The target is a WYL domain-containing protein from Streptosporangiaceae.

Target sequence: MPIRTAIAERHRLEFSYKGLPRTVTPWALGITKDGVWRVRAAQVGGFSSSGRAGDDLPKLFDVAGMSGLVLLPEHFEVPLQYRQDDSAFVRLDIQL

Starting nanobody, numbered sequentially along the chain: QVQLVESGGGVVQAGGSLRLSCAASGSTGIITASAWYRQAPGNVRRLVAAISKDGTYTNYEDSVRGRFTISRDNAENTVSLQMNSLKPEDTAIYYCNVYYRSPGRPRFRESWGQGTQVTVSS

The two are predicted to dock like this:
């Protein structure tokens, strides 16, 4: 599963989401309160509502809404502001 | 590589309209998304509007929502931005942007146009 590998090995991910390309640094994968699989990730490229996204505003992505997942060769460093055990998740599968 | 040529910029009075066009040509890449950005003097380049390949998803900057419309013509391989009710604060260089994938290359590639000036006078 590319998402687990990207979190475990700190790789960037690329995918289409709601028809638009996204490049992200993924932080956590798990199940949120509504029972849906989601990824917490900082968007570092592609489209967002405010223009190109920076690393400092992570978003929750619905895993079922991702298509064309690509594990990128670029690594990323764990962000200084990263905190484990993101309270959005009721069950964490993997995190940084 | 995908090459982009923008047209339709110019000078218009406030309240007027302009239509920008961006023609894509060149490589065999599959365009997956298209966008318009703008850059006012002294500012960073910011997204104005984006559209997915099939046209089902659009995204607009709040300040242009309801006034600007992005659209695609797949037969002509073009993306357009209809700009109505123009305001002086819309003055900027407007850039066409596409994301695409080439055969055998799964990661996204990006191309930009050279930009077209839009000037809205009061």
């Amino acid at each position: 599963m590319p998402i687990r590998t990207a979190i475990a090995e700190r790789h960037r991910l690329e995918f289409s989401y709601k028809g638009l390309p996204r490049t992200v640094t993924p932080w956590a994968l798990g199940i949120t309160k509504d029972g849906v699989w989601r990824v917490r990730a900082a968007q570092v490229g592609g489209f967002s509502s405010s223009g190109r996204a920076g690393d400092d505003l992570p978003k929750l992505f619905d895993v079922a809404g991702m298509s064309g997942l690509v594990l990128l060769p670029e690594h990323f460093e764990v962000p200084l502001q990263y905190r484990q055990d993101d309270s959005a998740f009721v069950r964490l599968d993997i995190q940084l | 590589q995908v090459q982009l040529v923008e047209s339709g910029g110019g000078v218009v009075q406030a309240g007027g309209s302009l239509r920008l066009s961006c023609a894509a040509s060149g490589s065999t890449g599959i365009i997956t998304a298209s966008a318009w950005y703008r850059q006012a003097p002294g500012n960073v380049r910011r997204l104005v509007a984006a559209i997915s390949k099939d046209g089902t998803y659009t995204n607009y900057e709040d300040s242009v929502r309801g006034r600007f419309t992005i659209s695609r013509d797949n037969a002509e391989n073009t993306v357009s931005l209809q700009m109505n009710s123009l305001k002086p604060e819309d003055t900027a260089i407007y850039y066409c942007n596409v994301y695409y994938r080439s055969p055998g290359r799964p990661r996204f590639r990006e191309s930009w146009g050279q930009g077209t000036q839009v000037t809205v006078s009061s």

All structures and binding outcomes here are predictions from modelled interfaces, not measurements.

What happens when the nanobody's CDR3 takes Y99->E and R101->N together? Y99 rests against target P21, G46 and F47 and hydrogen-bonds to the G46 backbone, while R101 bonds to the backbone of target G68. The pair is expected to reduce affinity, so the starting sequence remains the working design. No reliable binding pose emerges. Losing either the aromatic ring or the arginine's long reach could be responsible.

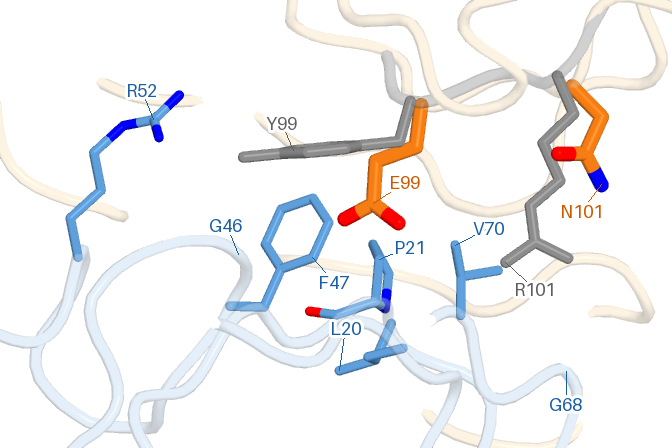
Y99->E and R101->N laid onto the earlier pose near target P21, F47 and G68, with old side chains gray, new ones orange and target residues blue. Dashes in these pictures mark polar contacts in a single prediction; some don't hold up in repeat predictions, and the text doesn't count them.

And R101->E alone, at the residue that bonds to target G68? The modelled interaction gets weaker, and the pose is uncertain. Arginine can donate a hydrogen bond to a backbone carbonyl, which the shorter, negative glutamate cannot, so an anchor is probably lost.

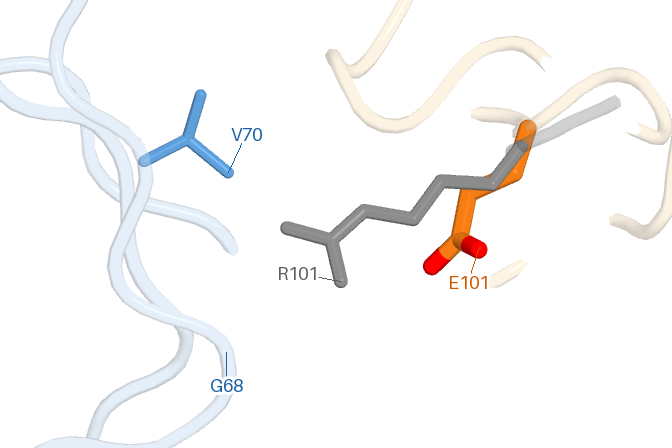
R101->E beside target G68 and V70.

How does the binder fare with Y57->T in CDR2 and F108->M in CDR3? Y57 lies against target K18 and G19. F108 touches target E14, F15 and P21, and its backbone hydrogen-bonds to E14. This step is expected to enhance affinity, and both substitutions enter the working design. T57 bonds to the K18 backbone and touches L20, while M108 keeps the backbone bond and the contacts with E14 and P21. A compact hydroxyl side chain and a flexible nonpolar one may fit better than the two rings, though their contributions cannot be separated.

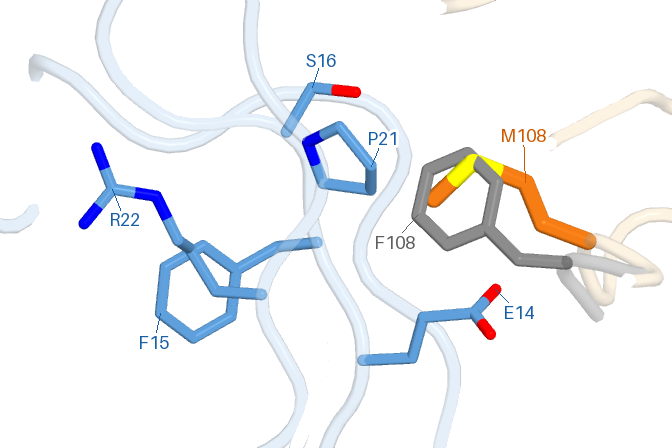
F108->M among target E14, F15, S16, P21 and R22.

What does A50->V do in CDR2, where the alanine touches target F47? The modelled interaction gets stronger, and the working design takes the valine. V50 reaches both L20 and F47 on the target, and binder N59 gains a hydrogen bond to the target's S49 backbone. The extra methyl groups likely fill space between two hydrophobic side chains.

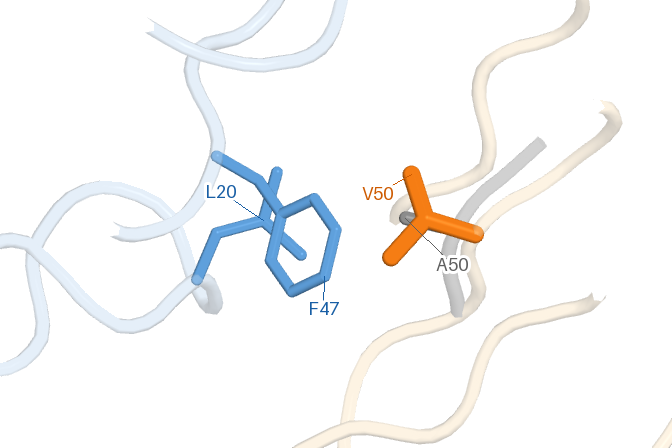
A50->V next to target L20 and F47.

What about P106->S with E110->R, both in CDR3? P106 only grazes target E14 and V70, and E110 is just within reach of target R52. Together they are expected to reduce affinity greatly, and the variant has no dependable pose. Serine may loosen the loop, and arginine may be repelled by R52, but this step cannot tell those effects apart.

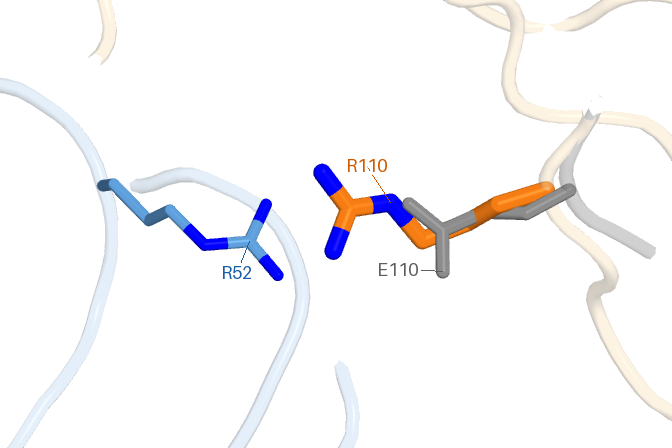
E110->R near target R52, laid onto the earlier pose.

How does M108->V play out, given that the methionine touches target E14 and P21 and bonds to E14 through its backbone? The modelled interaction gets much weaker, with no trustworthy pose to inspect. Valine is short and branches close to the backbone, so it may lack the reach that both methionine and phenylalanine offer.

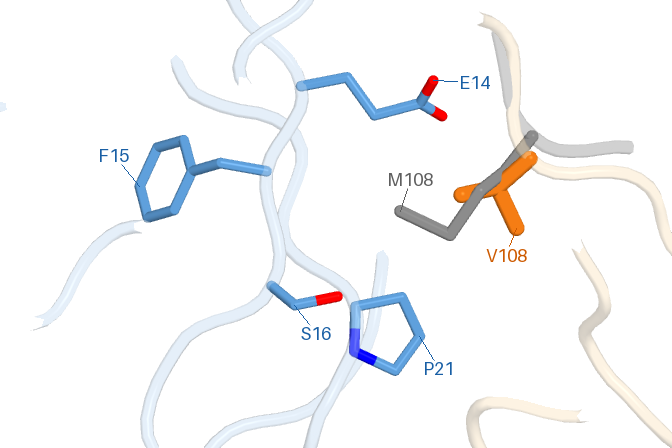
M108->V with target E14, F15, S16 and P21.

What follows from P106->G, at a proline that only skims target E14 and V70? A large reduction in affinity is expected. Glycine makes the same faint contacts, so these do not explain the result. Proline restricts the backbone while glycine frees it, which suggests that P106 holds CDR3 in a useful shape.

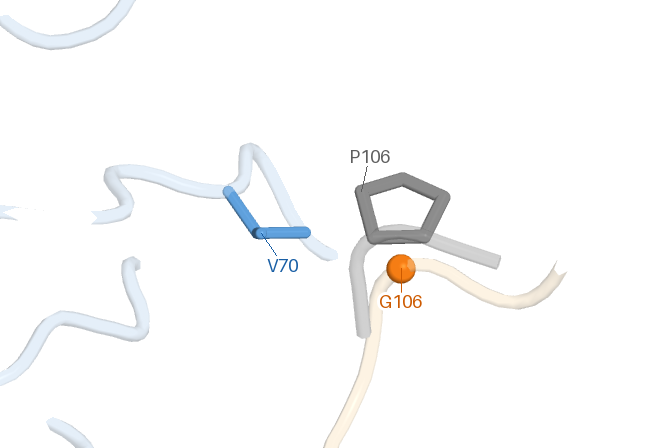
P106->G near target V70.

What if A35->M in CDR1 accompanies N59->A in CDR2? A35 touches target F47, while N59 bonds to the backbone of target S49 and lies against S50. The modelled interaction becomes far weaker. M35 still touches F47, but binder Y37 loses its contact there, and A59 rests on S49 with no hydrogen bond. Crowding around F47, the missing bond, or both could account for this.

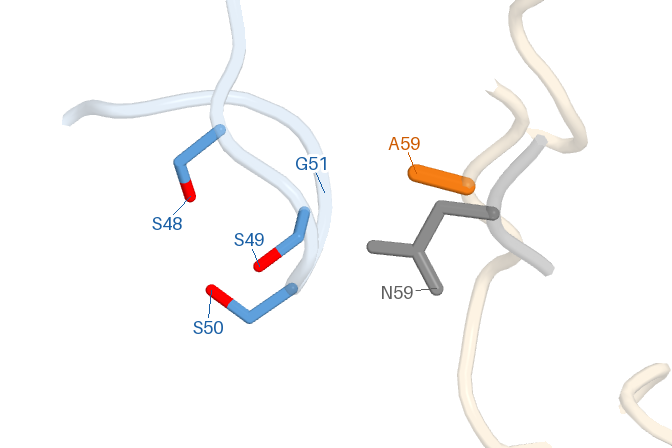
N59->A beside target S48, S49, S50 and G51.

How does P106->Y compare, exchanging the proline at the edge of target E14 and V70 for an aromatic residue? It is expected to reduce affinity sharply. Y106 settles against V70, but binder R46 now sits near the similarly positive target R52. That repulsion may contribute, although the common thread with serine and glycine is the loss of proline's constraint on the loop.

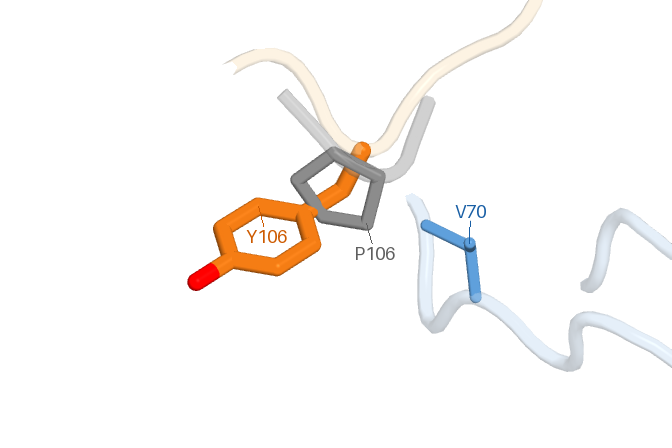
P106->Y near target V70.

What comes of Y99->I, where the tyrosine now rests on target P21 and F47? The modelled interaction gets weaker. Isoleucine touches the same residues, and binder N59 adds a contact with target S49, so the contacts alone offer no explanation. A flat aromatic ring probably covers proline and phenylalanine better than a branched chain does.

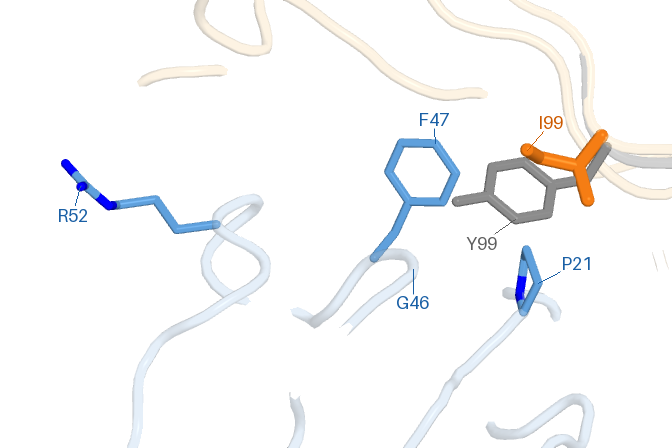
Y99->I with target P21, G46, F47 and R52.

And V50->A combined with M108->L? V50 contacts target L20 and F47, and M108 contacts target E14 and P21, with its backbone bond to E14. This step is expected to reduce affinity substantially, and the pose is unresolved. It undoes the earlier predicted gain from valine, so leucine's share is unknown, though its branching may fit poorly.

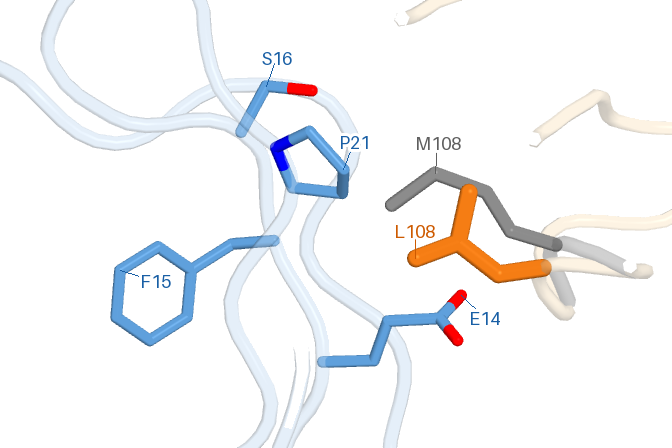
M108->L laid onto the earlier pose beside target E14, F15, S16 and P21.

What is the effect of Y99->K, replacing the ring that lies on target P21 and F47? The modelled interaction gets much weaker, and no convincing pose is found. Lysine probably sacrifices ring packing while bringing a charge to a nonpolar patch, with the positive target R52 nearby.

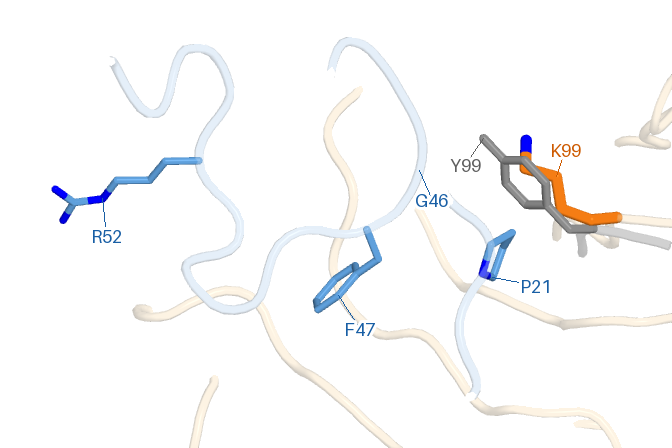
Y99->K with target P21, G46, F47 and R52.

Where do G29->S in CDR1 and T57->Y lead? G29 has no lasting contact with the target, and T57 touches target L20. Affinity is expected to fall. S29 also makes no stable contact, while Y57 touches L20 and S49 and bonds to the S49 backbone. Those added contacts do not explain the decline. It is consistent with threonine suiting position 57, but serine could also alter the shape of CDR1.

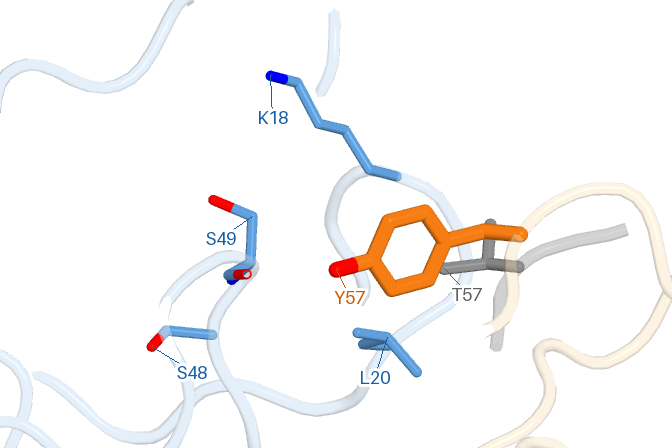
T57->Y among target K18, L20, S48 and S49.

How does the interface respond to T32->I in CDR1 with E110->Q? T32 brushes target G19, and E110 brushes target R52. The modelled interaction gets stronger, and both substitutions join the working design. I32 rests on target P21, Q110 has no persistent contact, and binder M108 gains contacts with target F15 and S16. More nonpolar packing around P21 is a plausible reason, though neither substitution is tested alone.

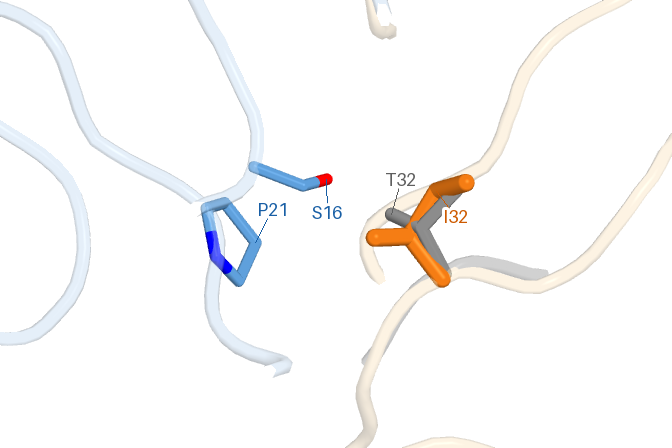
T32->I near target S16 and P21.

What results from A35->G with R101->K, where A35 touches target F47 and R101 bonds to the target's G68 backbone? The combination is expected to reduce affinity. G35 loses contact, K101 only grazes G68, and binder I32 comes away from target P21. The missing methyl may leave a gap, and lysine's charge may not make up for arginine's reach and bonding geometry.

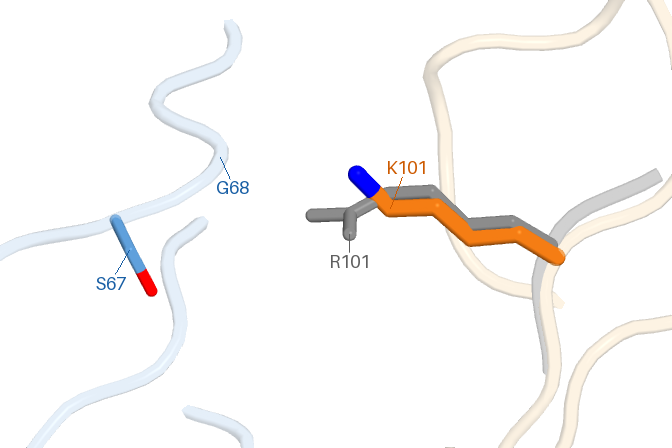
R101->K beside target S67 and G68.

What do N59->Q and, in CDR3, N97->Y bring? N59 now bonds to the backbone of target S48 and touches G51, while N97 makes only marginal contact with target F47. The modelled interaction gets far weaker. Q59 keeps the S48 bond and touches L20 and S49, and Y97 meets F47. However, binder R101 loses its bond to target G68, and binder M108 leaves target F15. The added bulk of either substitution may shift the nanobody away from contacts elsewhere.

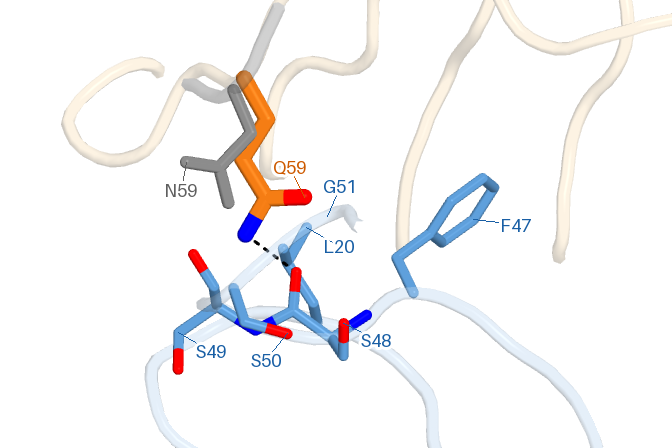
N59->Q with target L20, F47, S48, S49, S50 and G51.

Which design comes out best overall? It is the working design carrying T32->I, A50->V, Y57->T, F108->M and E110->Q. Its modelled interaction is much stronger than the starting one, and its interface is predicted with confidence.

Final sequence: QVQLVESGGGVVQAGGSLRLSCAASGSTGIIIASAWYRQAPGNVRRLVAVISKDGTTTNYEDSVRGRFTISRDNAENTVSLQMNSLKPEDTAIYYCNVYYRSPGRPRMRQSWGQGTQVTVSS

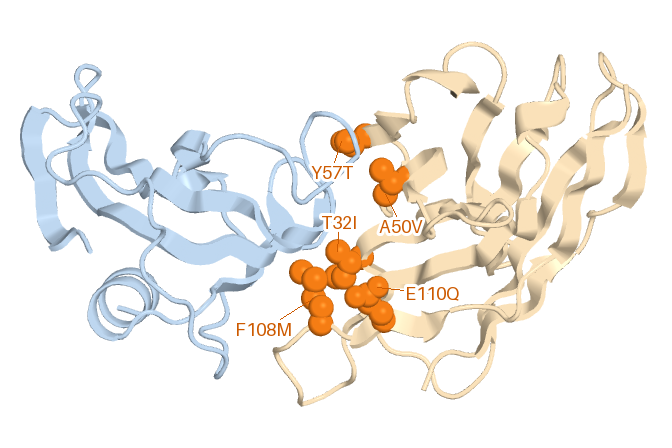
The final complex, with the target pale blue, the binder pale orange and the side chains that differ from the start as orange spheres.

What does this target want from a binder? The predictions favor close nonpolar packing around target L20, P21 and F47. On the binder, that means aromatic Y99, medium-sized V50 and I32, and small A33 and A35, with framework Y37 and L47 also meeting F47. Long, flexible M108 covers the target from E14 to S16 as well as P21.

Around this core, the models favor binder side chains that bond to the target's backbone: T57 to K18, N59 to S48 and R101 to G68. Binder R107, never varied, touches target L72 and forms a salt bridge with E74. P106 appears worth keeping for loop shape, despite its minimal contact.

The predictions argue against charged or aliphatic replacements for Y99, valine at 108, and giving up P106 or R101. Extra bulk at 35, 59 or 97 also looks unfavorable, although that evidence, like the support for I32, T57 and M108, comes from paired substitutions.